Engineer: The target is a DUF2188 domain-containing protein from Hyphomicrobiales: MVTVQSGRHTYYVVQSFSLADGGYVMDKPIEARSEEAALAAARRLAVTKAVTLAFSRAGDPATGEFDGAVLIFSNGELPEELAGALGV

The starting minibinder is: QRELDYEEMKRQVERILREFPDLTPREILLVQILVVIYFTPIDARSYSELYRQVRRQVERMRARREARRAQQ

Modelled complex:
């Protein structure tokens, strides 16, 4: 029997938003190598960016099945609805 | 590539905003965050499914807002 080899992988992402005319502009997301690297990058961006967050997503890229996002860092005024949306 | 994903994320945000033109600035920020979360760990596969997942969350958000207004 041949089995498909799959492995779980965790993505760490830092996303910031700049202010511009008409509201928030999504900056280019940054993929970090670890939770600590994501936190460090997010703290650095939070000094100058209106909203900064870092999160992780663990799952299997071969199947596309991923766990819910885990928030690592946030700064700025985040929508209160975010917590409920992440939980579902 | 990550840059390609970024442009696709922007397109998906604009697609959602066109479908839901009555979103508040805070709700628009939420859409952007949800798109980033849902689209980042996946290379280009299943973009339609991810869009539907984000759209479902937006519908829930709008429904909760309307329910709160009905209670006021």
């Amino acid at each position: 029997m041949v089995t498909v080899q799959s492995g779980r992988h965790t993505y760490y992402v830092v996303q910031s938003f700049s202010l511009a005319d008409g509201g928030y502009v999504m900056d280019k997301p940054i993929e970090a190598r670890s939770e600590e690297a994501a936190l460090a990058a997010a703290r650095r961006l939070a000094v100058t960016k209106a909203v900064t967050l870092a999160f992780s997503r663990a799952g299997d890229p071969a199947t596309g099945e991923f766990d819910g996002a885990v928030l690592i860092f946030s700064n700025g005024e985040l929508p209160e609805e975010l917590a409920g949306a992440l939980g579902v | 590539q990550r840059e390609l994903d970024y442009e696709e994320m922007k397109r998906q945000v604009e697609r959602i905003l066109r479908e839901f033109p009555d979103l508040t600035p805070r709700e628009i920020l939420l859409v952007q965050i949800l798109v980033v979360i849902y689209f980042t760990p996946i290379d280009a596969r299943s973009y339609s499914e991810l869009y539907r997942q984000v759209r479902r969350q937006v519908e829930r958000m709008r429904a909760r807002r309307e329910a709160r207004r009905a209670q006021q």

Analyst: All structures here are computed rather than measured, as is every verdict on whether an edit strengthens, weakens or maintains binding.

Engineer: What happens with Met9Leu, Gln32Lys and Gln57His in the binder?

Analyst: They are predicted to be harmless but bring no gain, so the starting design remains the incumbent, the best so far. Leu9, in helix 1, trades target Met26 for Pro29, and His57 still touches target Ala85. In helix 2, Lys32 does what glutamine does, lying against target Phe17 and hydrogen bonding to the Tyr24 backbone.

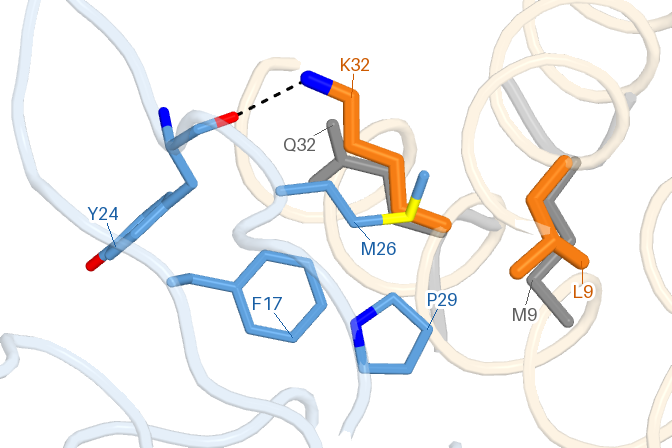
Gln32Lys and Met9Leu are shown with target Phe17, Tyr24, Met26 and Pro29, with old side chains gray, new ones orange and target residues blue. Each close-up shows one of several predicted models, with close polar atoms joined by dashes; the discussion ignores those that don't recur across predictions.

Engineer: How about Arg2Lys, Glu3Asp and Val36Glu?

Analyst: Predicted affinity falls, and the edits are dropped. Asp3 keeps the salt bridge to target Lys28, but Lys2 loses the one to Glu31. Glu36, in helix 2, leaves target Met26 and puts a charge beside Phe55 and Pro29, where shedding its water is probably costly.

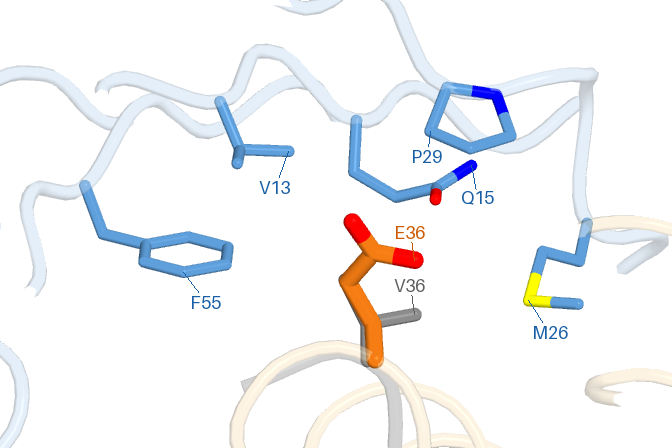
Val36Glu is shown with target Gln15, Met26, Pro29 and Phe55.

Engineer: And Met9Leu with Glu14Arg and Gln71Ala?

Analyst: Predicted affinity holds steady, and the incumbent stays. Leu9 touches both Met26 and Pro29 of the target, so it seems an adequate hydrophobic substitute. Binder positions 14 and 71 make no lasting contact before or after.

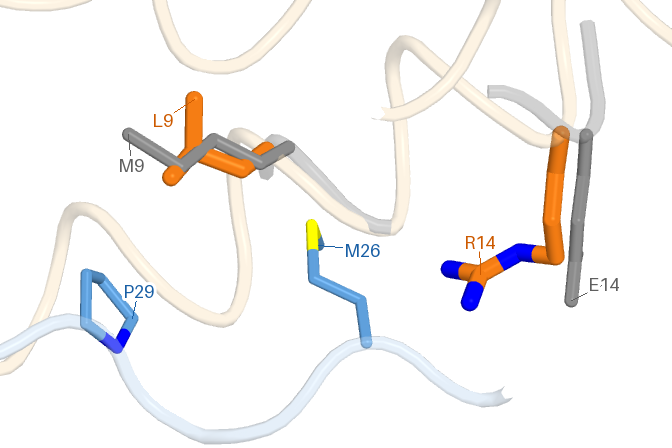
Met9Leu and Glu14Arg appear with target Met26 and Pro29.

Engineer: What do Tyr6Leu, Leu30Phe and Gln32Trp do?

Analyst: Together they are predicted to be harmful. Tyr6, in helix 1, lies along target residues Met26 to Pro29, whereas leucine reaches only Met26. Trp32 stays against target Phe17 but gives up the hydrogen bond to Tyr24. These losses may outweigh the added reach of Phe30 to target Glu81 and Ala85.

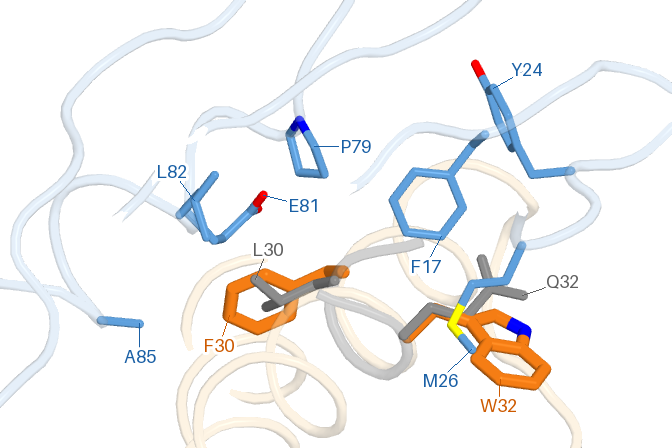
Leu30Phe and Gln32Trp are shown with target Phe17, Tyr24, Pro79 and Leu82.

Engineer: What about Glu3Phe, Arg26Thr and Tyr38Trp?

Analyst: This set is predicted to be harmless, though it is not kept. Phe3 exchanges the salt bridge to target Lys28 for contact with Tyr11, Val13 and Glu31. Binder Leu4 also settles onto the target as Arg2 loses its salt bridge, suggesting an even trade. Thr26 touches target Pro79, and Trp38 stays peripheral.

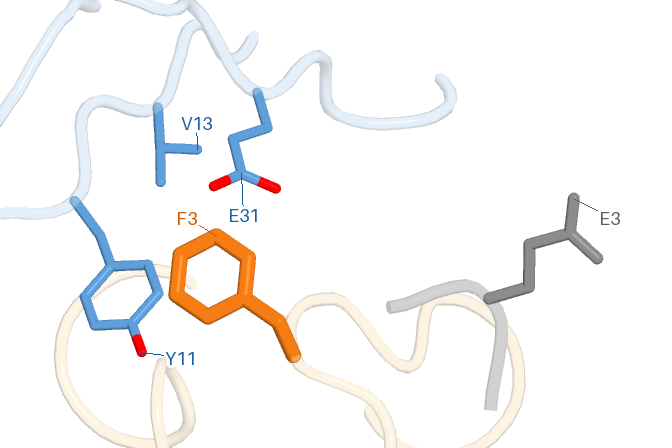
Glu3Phe appears with target Tyr11, Val13 and Glu31, with the old binder overlaid on the new pose.

Engineer: Suppose the design has Tyr6Phe, Arg26Leu and Tyr38Phe?

Analyst: Predicted affinity is about the same, leaving the incumbent in place. Phe6 loses the hydrogen bond to the backbone of target Met26 but covers the same stretch through Pro29, so the ring probably matters more than the hydroxyl. Leu26 meets target Glu77, while Phe38 only grazes Arg57.

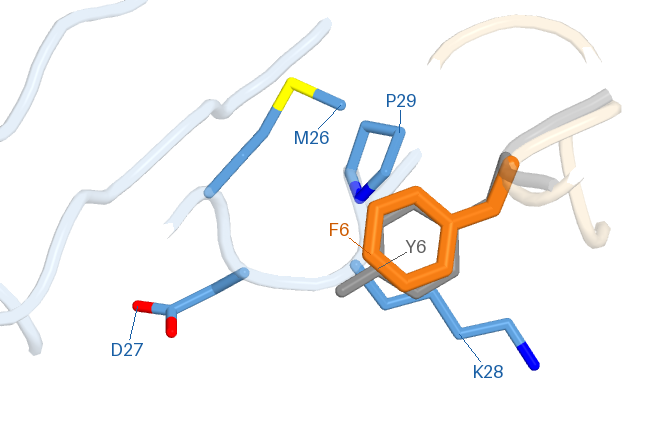
Tyr6Phe is shown beside target Met26, Asp27, Lys28 and Pro29.

Engineer: How do Tyr6Pro, Leu30Ala and Val36Lys fare?

Analyst: Predicted affinity falls sharply. No reliable binding arrangement emerges, so any explanation rests on chemistry. Proline removes the aromatic ring and may disturb helix 1, alanine shortens a side chain that meets target Pro79 and Leu82, and lysine brings charge toward target Phe55.

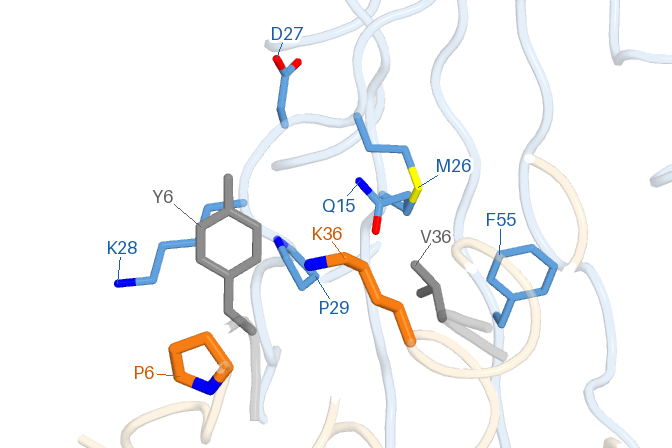
Val36Lys and Tyr6Pro appear with target Gln15, Met26, Pro29 and Phe55.

Engineer: And Arg2Lys, Lys10Tyr and Ile33Trp?

Analyst: These are predicted to be very harmful, and the binder's placement becomes uncertain. In the incumbent, Ile33 of helix 2 fits among target Phe17, Leu53 and Leu82. Tryptophan may be too bulky for that hydrophobic site, though its effect cannot be separated from the other edits.

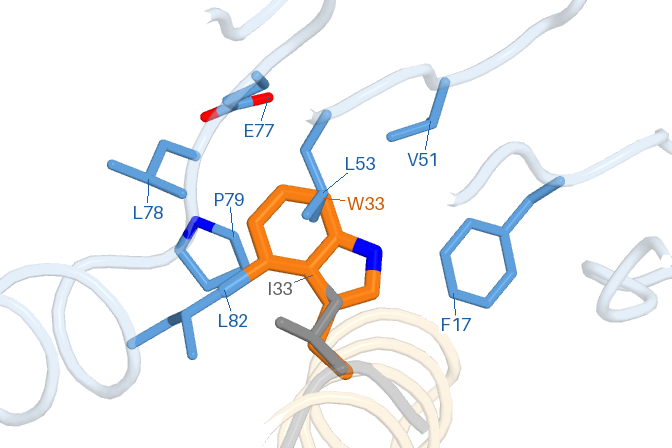
Ile33Trp is shown among target Phe17, Leu53, Pro79 and Leu82.

Engineer: What comes of Leu29Ala, Val36Gly and Ile37Ala?

Analyst: There is a large fall in predicted affinity, and the binder shifts on the target. Ala29 loses target Phe17 and Pro79, Gly36 loses Met26 and Phe55, and Ala37 retains only Phe55. Trimming these side chains probably strips helix 2 of much of its hydrophobic grip, and glycine may also loosen the helix.

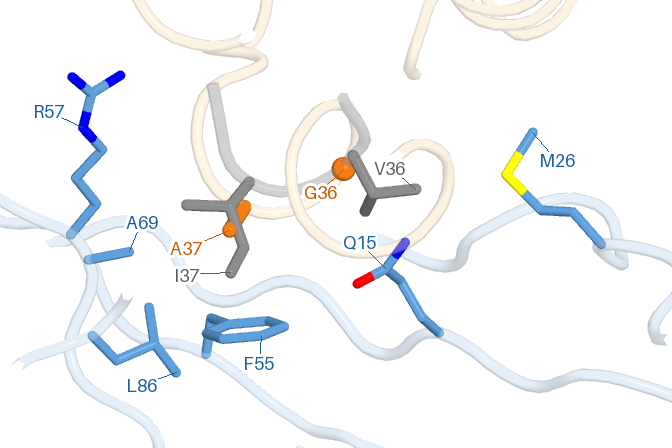
Ile37Ala and Val36Gly appear with target Gln15, Phe55, Arg57 and Ala69.

Engineer: What about Gln32Leu, Ile33Met and Leu34Asn?

Analyst: The combination is predicted to be harmful. Leu32 and Met33 touch more of the target, but the hydrogen bond to target Tyr24 disappears, and Asn34 only skims Leu82. Farther along, binder Ile37, Thr40 and Pro41 lose target Phe55, Val13 and Phe66 respectively. Extra contact in one place may be unseating the helix in another.

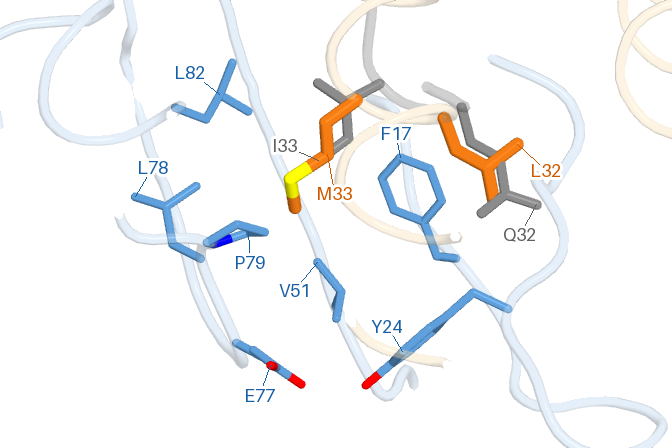
Ile33Met and Gln32Leu are shown with target Phe17, Tyr24, Leu78 and Leu82.

Engineer: How does a design with Glu3Asp, Arg26Lys and Arg68Lys compare?

Analyst: It is level with the incumbent in predicted affinity and is not adopted. Lys26 and Lys68 form salt bridges with target Glu77 and Glu80. However, Asp3 leaves target Lys28 and sits near the like-charged Glu31, which loses its bridge to binder Arg2. The gains and losses may cancel.

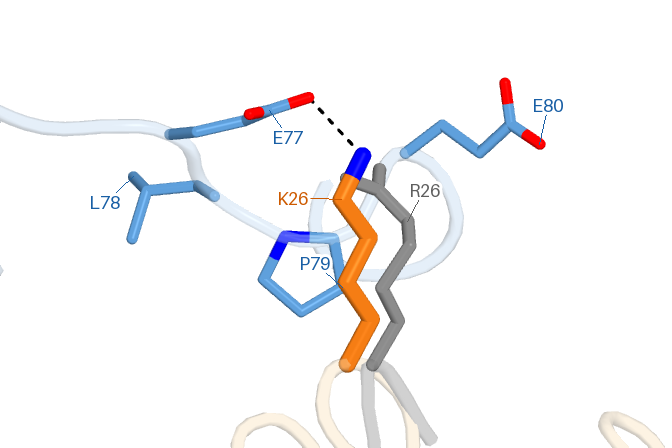
Arg26Lys appears beside target Glu77, Leu78, Pro79 and Glu80.

Engineer: And Met9Leu, Leu30Tyr and Gln32Lys?

Analyst: They are predicted to be harmless, without displacing the incumbent. Lys32 again preserves the hydrogen bond to target Tyr24, and Leu9 moves to Pro29. Tyr30 keeps target Pro79 and Leu82 and adds Glu81, so this position appears to have room for a ring.

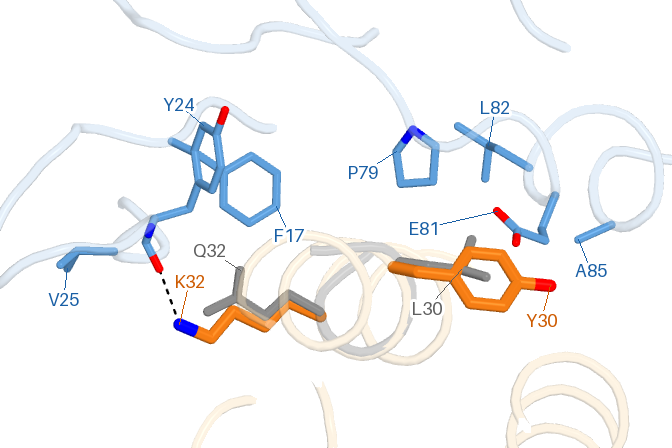
Leu30Tyr and Gln32Lys are shown with target Phe17, Tyr24, Pro79, Glu81 and Leu82.

Engineer: What follows from Gln32Val, Ile37Gln and Gln57Trp?

Analyst: Predicted affinity falls steeply, with no dependable model of the complex. Valine's side chain cannot hydrogen bond to target Tyr24, and Gln37 puts a polar amide where isoleucine meets target Phe55 and Ala69. Either could contribute, as could the bulk of Trp57 near target Ala85.

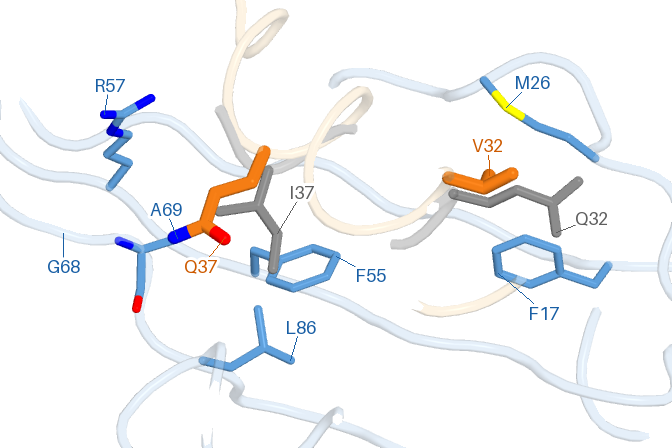
Ile37Gln and Gln32Val appear with target Phe17, Phe55, Arg57 and Ala69.

Engineer: How about Val36Ser, Ile37Asp and Met61Lys?

Analyst: The set is predicted to be very harmful, and its contacts are too uncertain to read. Val36 and Ile37 both cover target Phe55 in the incumbent, and a small hydroxyl and a carboxylate probably suit that ring poorly. Binder Met61, in helix 3, has little contact to lose.

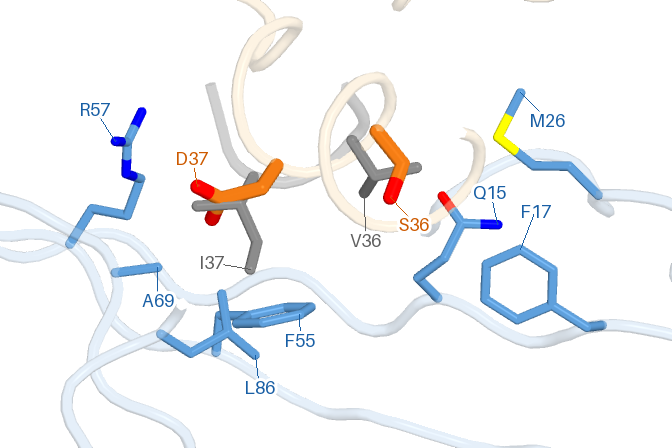
Ile37Asp and Val36Ser are shown with target Gln15, Phe55, Arg57 and Ala69.

Engineer: What do Tyr6Met, Leu29Ile and Leu34Arg give?

Analyst: They give a large fall in predicted affinity and no trustworthy placement. Met6 lacks the ring that lies along the target, Ile29 changes the branching beside target Phe17, and Arg34 adds charge near target Ala85. The contacts cannot say which matters most.

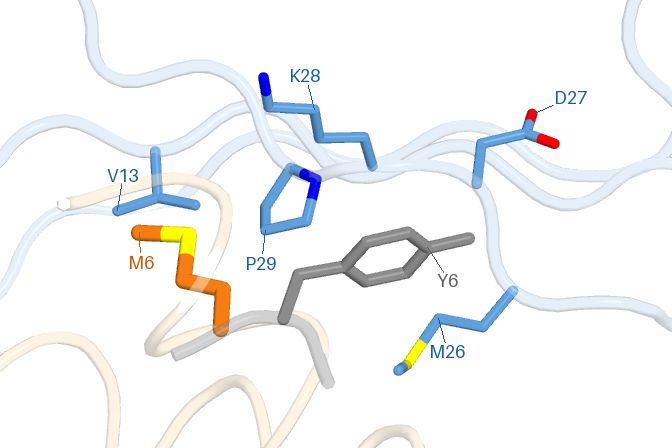
Tyr6Met is overlaid on the earlier design's pose, beside target Met26, Asp27, Lys28 and Pro29.

Engineer: And Tyr6Thr, Tyr38Ile and Met61His?

Analyst: These edits are predicted to be harmful. Thr6 merely brushes target Pro29, giving up the tyrosine's broad contact and its hydrogen bond. Ile38 remains marginal, and a new backbone hydrogen bond between binder His61 and target Glu81 apparently does not compensate.

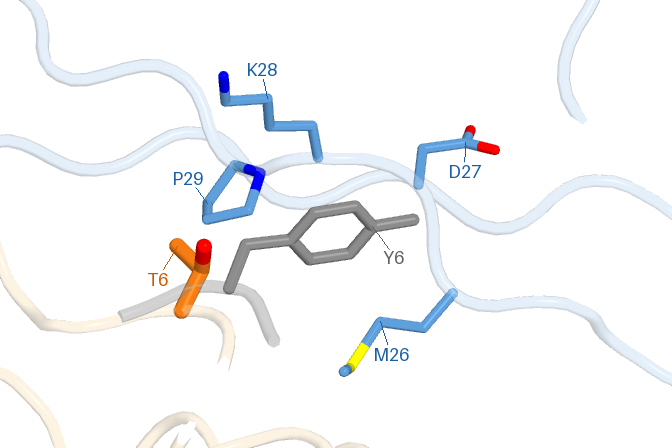
Tyr6Thr appears with target Met26, Asp27, Lys28 and Pro29.

Engineer: What happens with Leu29Ile, Val36Thr and Thr40Leu?

Analyst: Predicted affinity falls. Ile29 keeps leucine's partners, while Thr36 gains a hydrogen bond to target Gln15 but loses Met26 and Phe55. Leu40, in the loop after helix 2, also leaves target Phe55 and lies along Tyr11 to Val13. Uncovering that phenylalanine is a plausible cost.

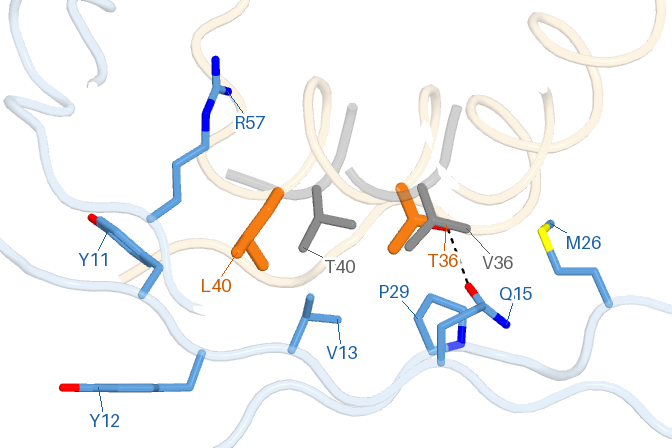
Thr40Leu and Val36Thr are shown with target Tyr11, Tyr12, Val13 and Gln15.

Engineer: What about Arg2Pro, Tyr6Phe and Arg26Met?

Analyst: They are predicted to be helpful, and this design becomes the incumbent. The binder's new Met26, early in helix 2, rests against target Glu77, Leu78 and Pro79, which arginine only grazes. Pro2 trades the salt bridge to target Glu31 for contact with Tyr11, and binder Leu4 gains target Val13 and Pro29. Phe6 keeps the ring contacts. Since it also appears in a neutral design, the gain may come from nonpolar packing at positions 2 and 26, but neither edit is isolated.

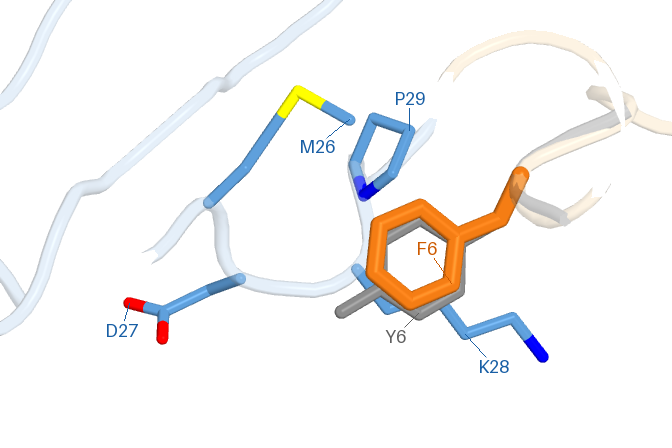
Tyr6Phe appears alongside target Met26, Asp27, Lys28 and Pro29.

Engineer: On that incumbent, what do Glu14Ala, Pro25Lys and Glu49Arg do?

Analyst: Predicted affinity rises, and all three are carried forward. Lys25, at the start of helix 2, lies against target Gly23, whereas proline only skims Tyr24. Ala14 has no lasting contact, and Arg49 hardly reaches target Gly64. Nearby in helix 3, the unedited Arg45 gains hydrogen bonds to the backbones of target Pro61 and Ala62. The benefit may be partly indirect, and no single edit can take the credit.

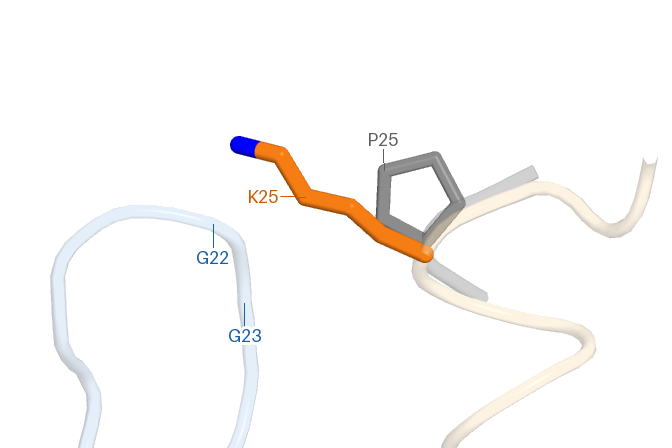
Pro25Lys is shown with target Gly22 and Gly23.

Engineer: Which design is best overall?

Analyst: The one carrying Arg2Pro, Tyr6Phe, Glu14Ala, Pro25Lys, Arg26Met and Glu49Arg. Its predicted affinity is far above that of the start, and its interface is modelled with confidence. Its sequence is: QPELDFEEMKRQVARILREFPDLTKMEILLVQILVVIYFTPIDARSYSRLYRQVRRQVERMRARREARRAQQ

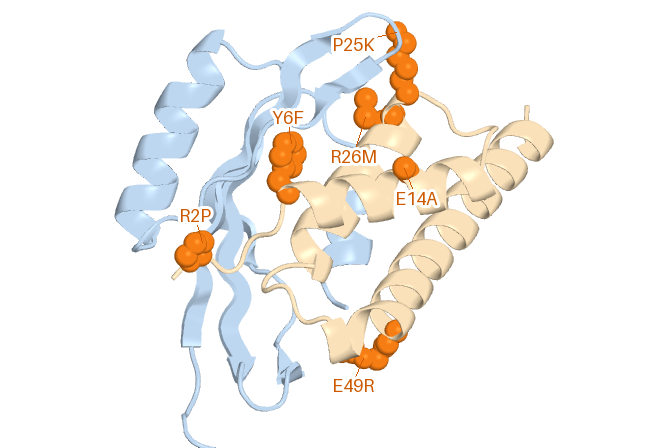
The whole final complex is shown with the target pale blue, the binder pale orange and the side chains that differ from the start as orange spheres.

Engineer: So what does this target want from a binder?

Analyst: The predictions favor a closely fitted hydrophobic face on helix 2, although grouped edits make each position's role an inference. Binder Leu29, Leu30 and Ile33 cover the target patch around Phe17, Pro79 and Leu82, while Val36, Ile37 and the loop residue Thr40 cover target Phe55. Position 32 suits a long hydrogen-bond donor, glutamine or lysine, that reaches the backbone of target Tyr24. Position 6 suits tyrosine or phenylalanine along target Met26 to Pro29.

The edges allow more variety. There the predictions favor binder Pro2 and Met26 together with Phe6, and Lys25 with Ala14 and Arg49, while rearranging salt bridges brings no net gain. They argue against charged, polar or very small side chains at 36 and 37, reshaping Leu29 or Ile33, removing the aromatic ring at 6, and giving up the hydrogen bond at 32 for more hydrophobic contact.